Mutational analysis of a nanobody designed against a probable redox protein

The target is the C_GCAxxG_C_C family probable redox protein from Denitrobacterium detoxificans.

Target sequence: MNQPDIEKRVMHAHELHERGYNCAQSVACACADLVGFDEATAFKATEGLGGGLGGATETCGAILGGAVVLGYATSHGPRDPHTKLQTYRLTSQLAQRFKQKNTSTICEELKGLTGGPVLRSCPGCIEDALRMTLALLEDAPRP

Starting nanobody (VHH), numbered sequentially along the chain: DVQLQASGGGSVQAGGSLRLSCVASQNITRFLALGWYRQVPGSQRERVALITVDRITYAGSVEGRFTISRDNAKNSIYLQMNNLKPEDSAVYYCRAFDSYSYWGQGTQVTVSS

Folding the sequences together gives this model.
Amino acid sequence: MNQPDIEKRVMHAHELHERGYNCAQSVACACADLVGFDEATAFKATEGLGGGLGGATETCGAILGGAVVLGYATSHGPRDPHTKLQTYRLTSQLAQRFKQKNTSTICEELKGLTGGPVLRSCPGCIEDALRMTLALLEDAPRP
Amino acid sequence: DVQLQASGGGSVQAGGSLRLSCVASQNITRFLALGWYRQVPGSQRERVALITVDRITYAGSVEGRFTISRDNAKNSIYLQMNNLKPEDSAVYYCRAFDSYSYWGQGTQVTVSS
């Protein structure tokens, strides 16, 4: 994917977020058409992944939204249920790259809700996870 | 834009009580987290009490003495502070978080021996 297309998707994810999408919905829905994922379904499927799984104590929703995109892109579906390790390689790299850039993958740590500094804003988390997801899609085996 | 107006600080003797209030300019049900933090000069702002959706977390030093609550109809959060100690003296800030942080202006609490 060329750089102008990446920037258009980043802008779209921010627009979705400003309209009320959570971090997971913003990332997944901004990529939905790229991987053939129905956007309305992606929205509903990722709603529970926001807010650090609702209580801020768990993985950033932007990372989880990216993981859903990578899984949707690489999975052969239930009739060939043997692609999970290749998907895990990509989702593990997403989490590792995000952690290396931002120090943490945990919602409350990233947002400074524990009393520490803000490590990355929510829009920043969306942008970072989206860019990393798009980069990993370039390397993804497609069905 | 979200504005938070904190009030209820003041001076009190050790063992006394104060109730802090924070009124938001918007419906507080939109926020992932609502809470109170405090800061003494030269230190980092520390979390005192936080509501994340329906889970409540307290700093260990205030647990059992402080109670956070909310009134959605009044767009307000409160901190009831009982059995106050000199080490509770600080500026207290309310916070609301949805994807951005919004902070109140702070209210001074001073506890004398």

All structures and effects on binding described here come from computational prediction, and none from laboratory measurement.

The first step, S99N, replaces a CDR3 serine that hydrogen bonds to target His17 and rests against Cys122. The variant scores below the starting design, which remains the template, the best design so far and the basis of the next step. Asn99 keeps the bond and leans on His17, but it leaves Cys122, a loss that may explain the decline.

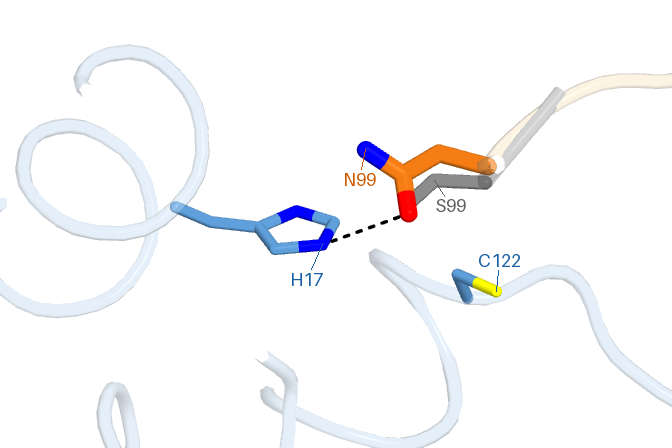
S99N beside target His17 and Cys122, with the old side chain in gray, the new one in orange and target residues in blue. Here and below, any dashes link polar atoms that lie close in one sampled model; the text follows the consensus of the predictions, so the two can differ.

S99G removes the same serine side chain from between target His17 and Cys122. This design scores far below the template. Gly99 loses the hydrogen bond and only grazes Cys122. Elsewhere, binder Ala33 leaves target Leu113, while binder Tyr37 and Val53 gain packing. Those gains apparently cannot replace a polar side chain facing His17.

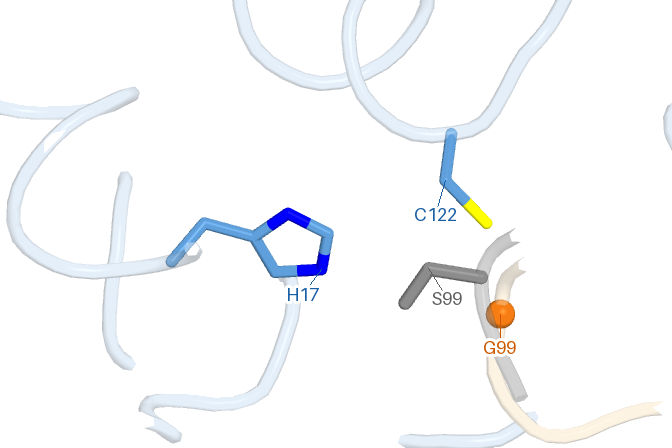
S99G with target His17 and Cys122.

In CDR1, A33P changes the alanine that lies against target Leu113. The result scores far below the template, and the nanobody cannot be placed reliably on the target. Proline restricts the backbone and lacks an amide hydrogen, so local distortion is plausible, though there are no contacts to confirm it.

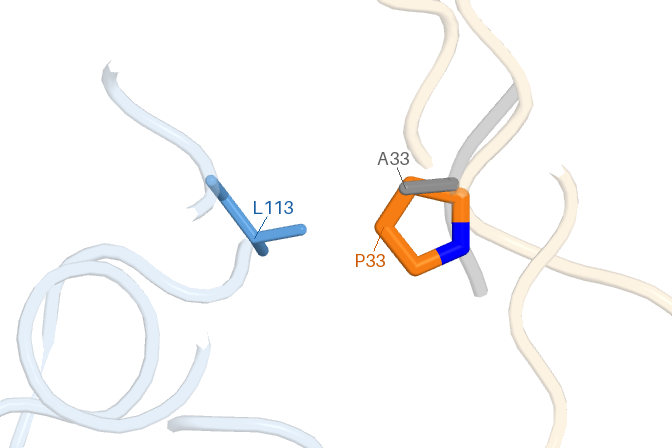
A33P next to target Leu113.

F97N exchanges a CDR3 phenylalanine, packed against target Lys111 and Leu113, for a small amide. It scores above the template and is carried forward. Asn97 still touches Leu113 and now hydrogen bonds to Lys111, which also gains packing from binder Leu32 and a backbone hydrogen bond from binder Asp98. Binder Arg55 forms a salt bridge with target Glu108, although binder Ser99 slips off target Cys122. The lysine seems better served by a polar partner than by an aromatic ring.

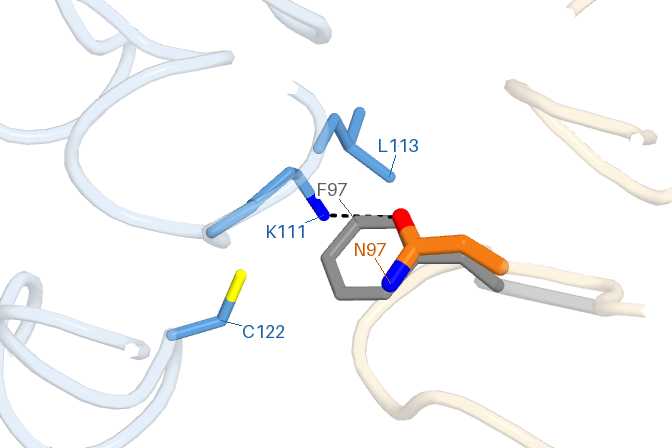
F97N with target Lys111, Leu113 and Cys122.

The next step is L32Y/V53I/S99N. In the template, Leu32 contacts target Gly51 and Lys111, Val53 in CDR2 brushes target Gly54, and Ser99 bonds to target His17. The combination scores far below the template and yields no dependable model of the complex. A tyrosine may be too large for position 32, but its effect cannot be separated from the others.

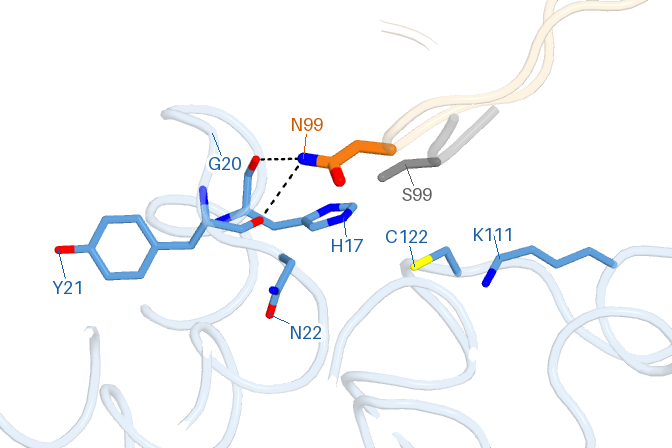
The S99N mutation of L32Y/V53I/S99N, near target His17, Tyr21 and Cys122.

L32T/D98E/S99H again alters the leucine beside target Gly51 and Lys111 and the serine at target His17, together with Asp98, whose backbone bonds to Lys111. The variant scores far below the template. Glu98 and His99 preserve the hydrogen bonds at their positions, and His99 packs against His17 and Cys122, but Thr32 hardly reaches Lys111. Binder Asn97 loses its bond to that lysine, and binder Arg55 releases target Gly55 and Glu108, the latter passing to binder Arg47. These losses probably outweigh the added packing.

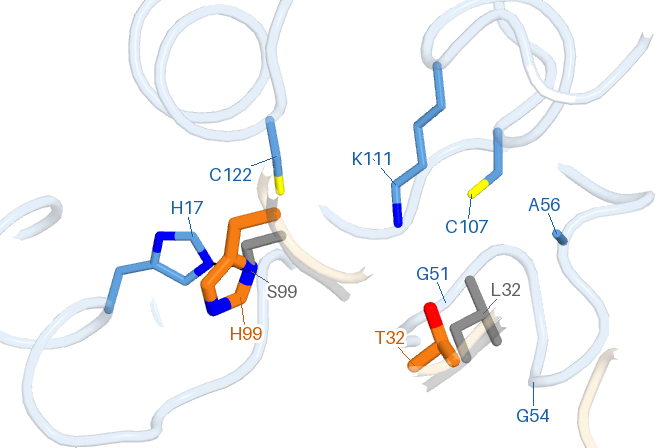
S99H and L32T among target His17, Gly51, Lys111 and Cys122.

R55K/R95G/Y100L spans CDR2 and CDR3. Arg55 bonds to the backbone of target Gly55, touches Thr57 and pairs with Glu108. Arg95 bonds to the backbone of target Lys111 and Gly112 and lies against Leu113, while Tyr100 rests on target Pro123. Together the mutations score far below the template. Lys55 merely skims Thr57, Gly95 and Leu100 make no lasting contact, and binder Ser99 loses its bond to target His17. The loss of so much polar bonding is the likely cause, though no one mutation can be blamed.

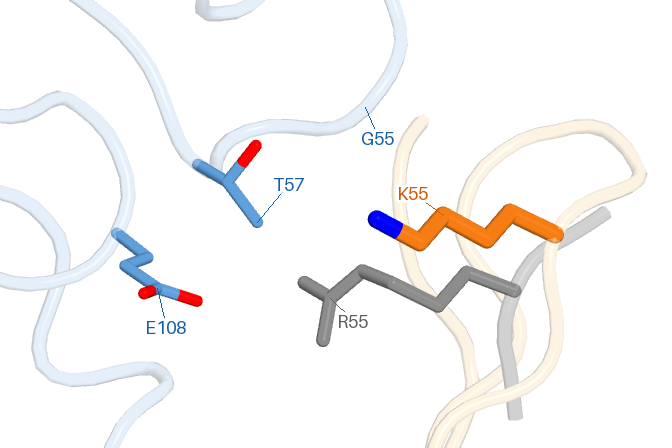
R55K with target Gly55, Thr57 and Glu108.

A33I puts a branched hydrophobic side chain where alanine meets target Leu113. It scores far below the template. Ile33 maintains that contact, yet binder Leu32 parts from target Lys111 and binder Arg55 loses its salt bridge to target Glu108. The added bulk may push neighbouring parts of the interface apart.

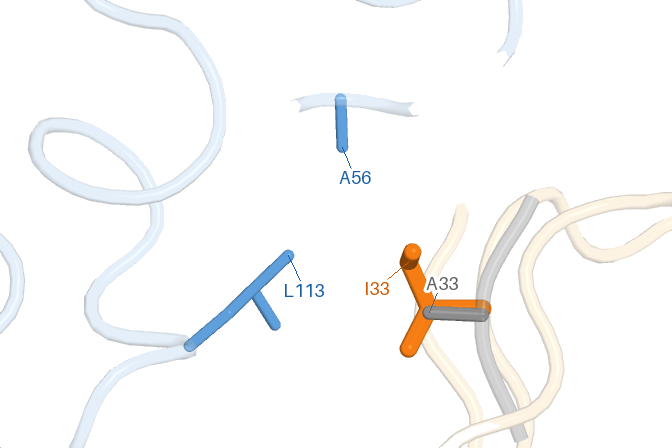
A33I beside target Ala56 and Leu113.

R55M removes the charge of the arginine that engages target Gly55, Thr57 and Glu108. The design scores about level with the template, which is retained. Met55 simply packs against Gly55, and the binder's framework Arg47 takes over the salt bridge to Glu108. This exchange may be why the arginine is dispensable here.

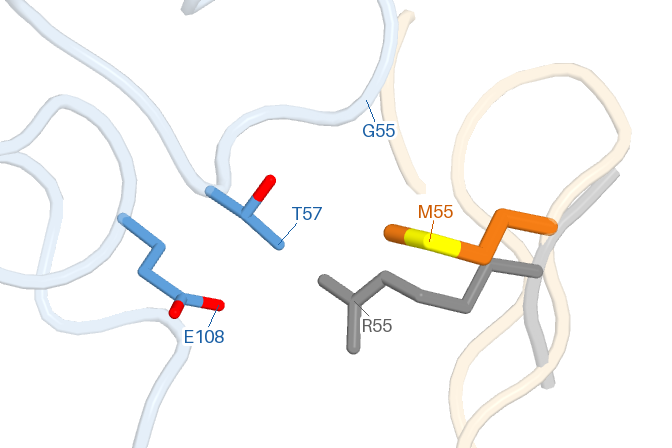
R55M with target Gly55, Thr57 and Glu108.

With L32Q, the CDR1 leucine lying against target Gly51 and Lys111 becomes a glutamine. This variant scores above the template and replaces it. Gln32 keeps the packing on Gly51 and adds hydrogen bonds to the backbone of Gly51 and Gly54 and to Lys111, while binder Ser99 regains target Cys122. Glycine-rich loops leave their backbone accessible, so an amide that both donates and accepts hydrogen bonds probably satisfies groups that leucine could only cover.

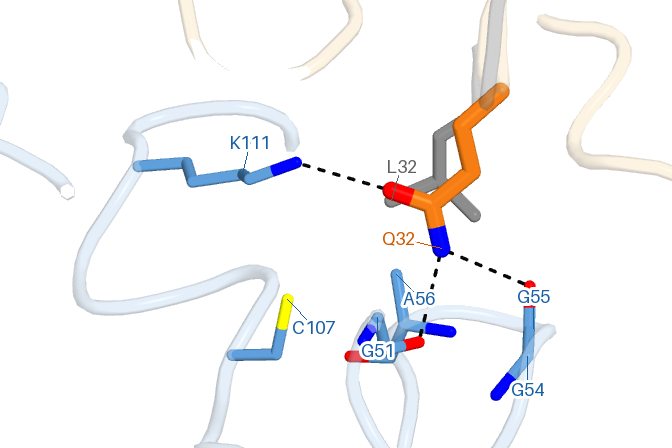
L32Q among target Gly51, Gly54, Gly55 and Lys111.

Y100F deletes the hydroxyl of a tyrosine that, in the current template, bonds to target Glu18 and rests on Pro123. The two designs score about the same, and the template stays. Phe100 gives up the hydrogen bond but remains on Pro123, which suggests that the hydroxyl contributes little.

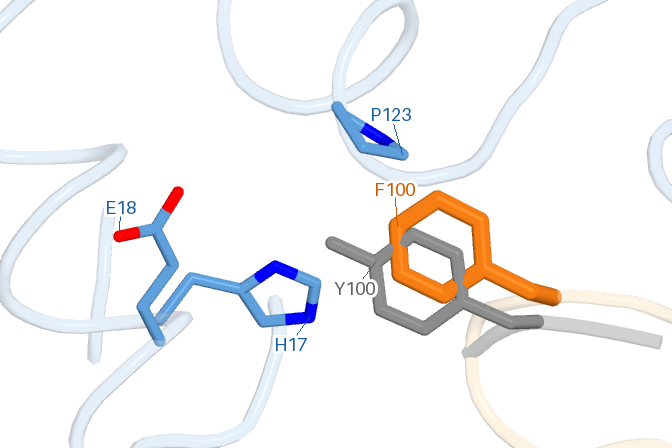
Y100F near target His17, Glu18 and Pro123.

In CDR2, T52V replaces a threonine that sits against target Gly55. It scores on a par with the template and is not adopted. Valine has nearly the same shape and makes the same contact, so fit appears to matter more than polarity at this position.

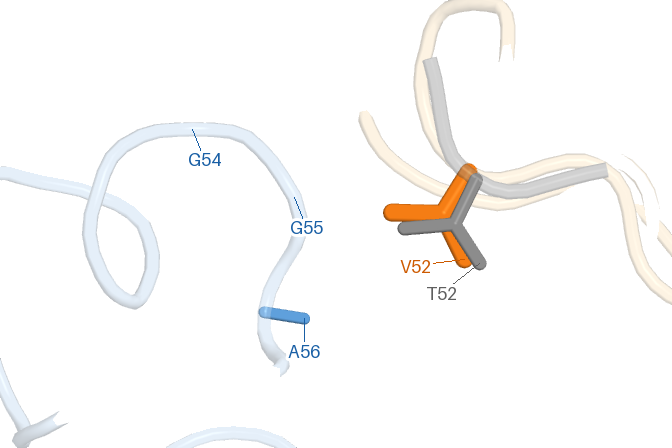
T52V alongside target Gly54, Gly55 and Ala56.

Q32E turns the amide that bonds to target Gly51, Gly54 and Lys111 into a carboxylate. The resulting design scores far below the template. Glu32 forms a salt bridge with Lys111 but loses the bonds to the glycines, presumably because it has no hydrogen to donate to backbone carbonyls. Binder Asn97 also loses its bond to Lys111, and binder Arg55 lets go of target Gly55 and Glu108, with binder Arg47 picking up the glutamate. Matching the lysine's charge seems a poor trade for this network.

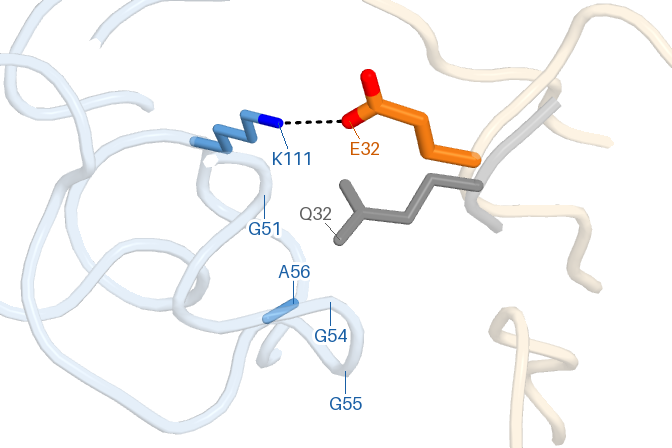
Q32E with target Gly51, Gly54 and Lys111.

A33L returns to the alanine facing target Leu113. The mutation scores below the template. Leu33 still meets Leu113, but binder Arg47 comes away from target Thr114, and the salt bridge between binder Arg55 and target Glu108 breaks. As with isoleucine, a larger side chain appears to disturb its surroundings without finding a new partner.

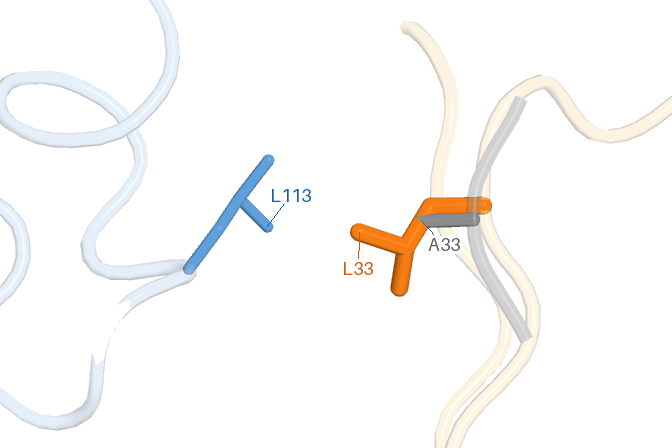
A33L next to target Leu113.

R95Q/N97I/S99A changes CDR3 at three points: Arg95, bonded to the backbone of target Lys111 and Gly112; Asn97, bonded to target Lys111; and Ser99, bonded to target His17. The variant scores far below the template, with no trustworthy placement on the target. Isoleucine and alanine cannot form side-chain hydrogen bonds, and glutamine is shorter than arginine, so the loop may lose several attachments at once.

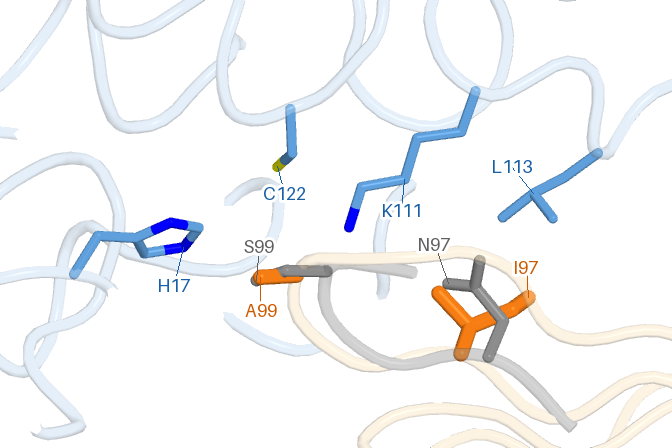
S99A and N97I with target His17, Lys111, Leu113 and Cys122.

In Q32L/L50Y/V53L, the glutamine bonded to target Gly51, Gly54 and Lys111 reverts to leucine, while Leu50 and Val53, in marginal contact with target Leu113 and Gly54 respectively, grow larger. This set scores far below the template. Tyr50 bonds to target Glu108, Leu53 packs against Gly54, and binder Thr52 bonds to the backbone of target Gly55. However, Leu32 retains only its packing on Gly51, and binder Arg55 loses its bonds to Gly55 and Glu108. Given the earlier L32Q result, the reversion probably accounts for part of the fall.

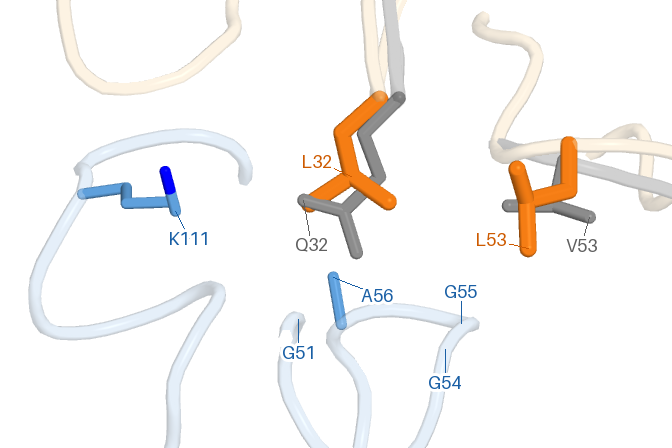
Q32L and V53L near target Gly51, Gly54, Gly55 and Lys111.

S99N/Y100F/S101D alters consecutive CDR3 residues. Ser99 contacts target His17 and Cys122, Tyr100 contacts target Glu18 and Pro123, and Ser101 has no stable partner on the target. The combination scores above the template and takes its place. Asn99 bonds to and packs against His17, and also bonds to the backbone of target His17 and Tyr21. Phe100 lies against Glu18 and Pro123, while Asp101 makes no persistent contact. The new backbone bonds may underlie the gain. Yet on earlier templates S99N alone scores lower and Y100F alone is neutral, so the benefit seems to depend on context, and the contacts do not explain any part played by Asp101.

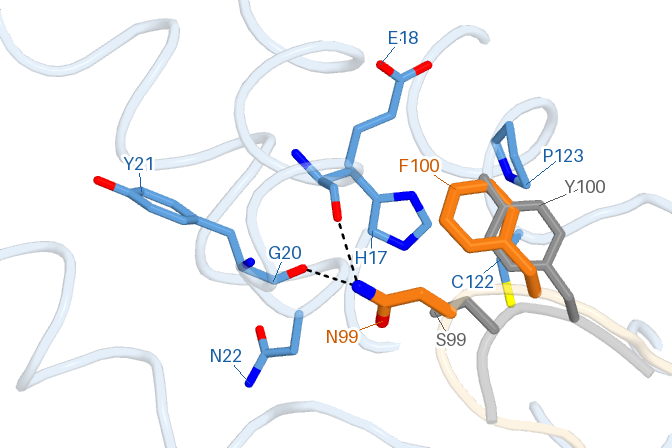
S99N and Y100F among target His17, Glu18, Tyr21 and Pro123.

R95K keeps the positive charge of the arginine that bonds to the backbone of target Lys111 and Gly112. The lysine variant scores far below the template. Lys95 makes only glancing contact with target Lys111 and Leu113, and binder Tyr37 loses its bond to the Leu113 backbone, although binder Leu50 gains packing on that leucine. Charge alone appears insufficient: the target loop probably needs the reach and multiple hydrogen bond donors of arginine.

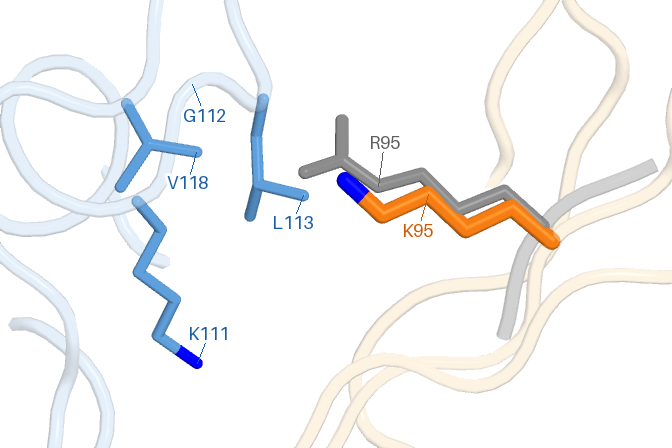
R95K with target Lys111, Gly112, Leu113 and Val118.

The best design overall carries L32Q/F97N/S99N/Y100F/S101D. It scores far above the starting nanobody, and its interface is predicted with confidence.

Final sequence: DVQLQASGGGSVQAGGSLRLSCVASQNITRFQALGWYRQVPGSQRERVALITVDRITYAGSVEGRFTISRDNAKNSIYLQMNNLKPEDSAVYYCRANDNFDYWGQGTQVTVSS

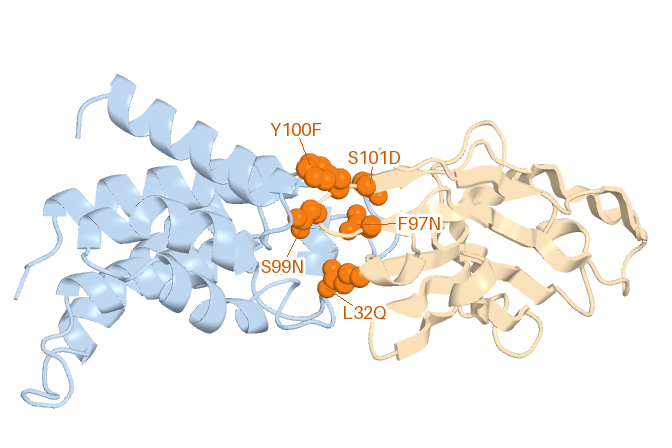
The final complex, with the target in pale blue, the binder in pale orange and side chains that differ from the start as orange spheres.

Against this target, the predictions favor hydrogen bonds to exposed loop backbone and neutral amides around target Lys111. On the binder, this means glutamine at position 32, linking that lysine to target Gly51 and Gly54, and asparagine at position 97, supported by the backbone of Asp98. Binder Arg95 and framework Tyr37 hold the target backbone from Lys111 to Leu113, and position 33 is best left as a small alanine against Leu113. Position 99 suits a compact hydrogen bonding partner for target His17: serine, or asparagine in the company of binder Phe100 and Asp101.

The predictions are more permissive elsewhere, accepting tyrosine or phenylalanine at binder position 100 over target Pro123, threonine or valine at 52, and arginine or methionine at 55. They disfavor proline or larger aliphatic residues at 33, glutamate or a return to leucine at 32, glycine at 99, and replacement of Arg95, even by lysine.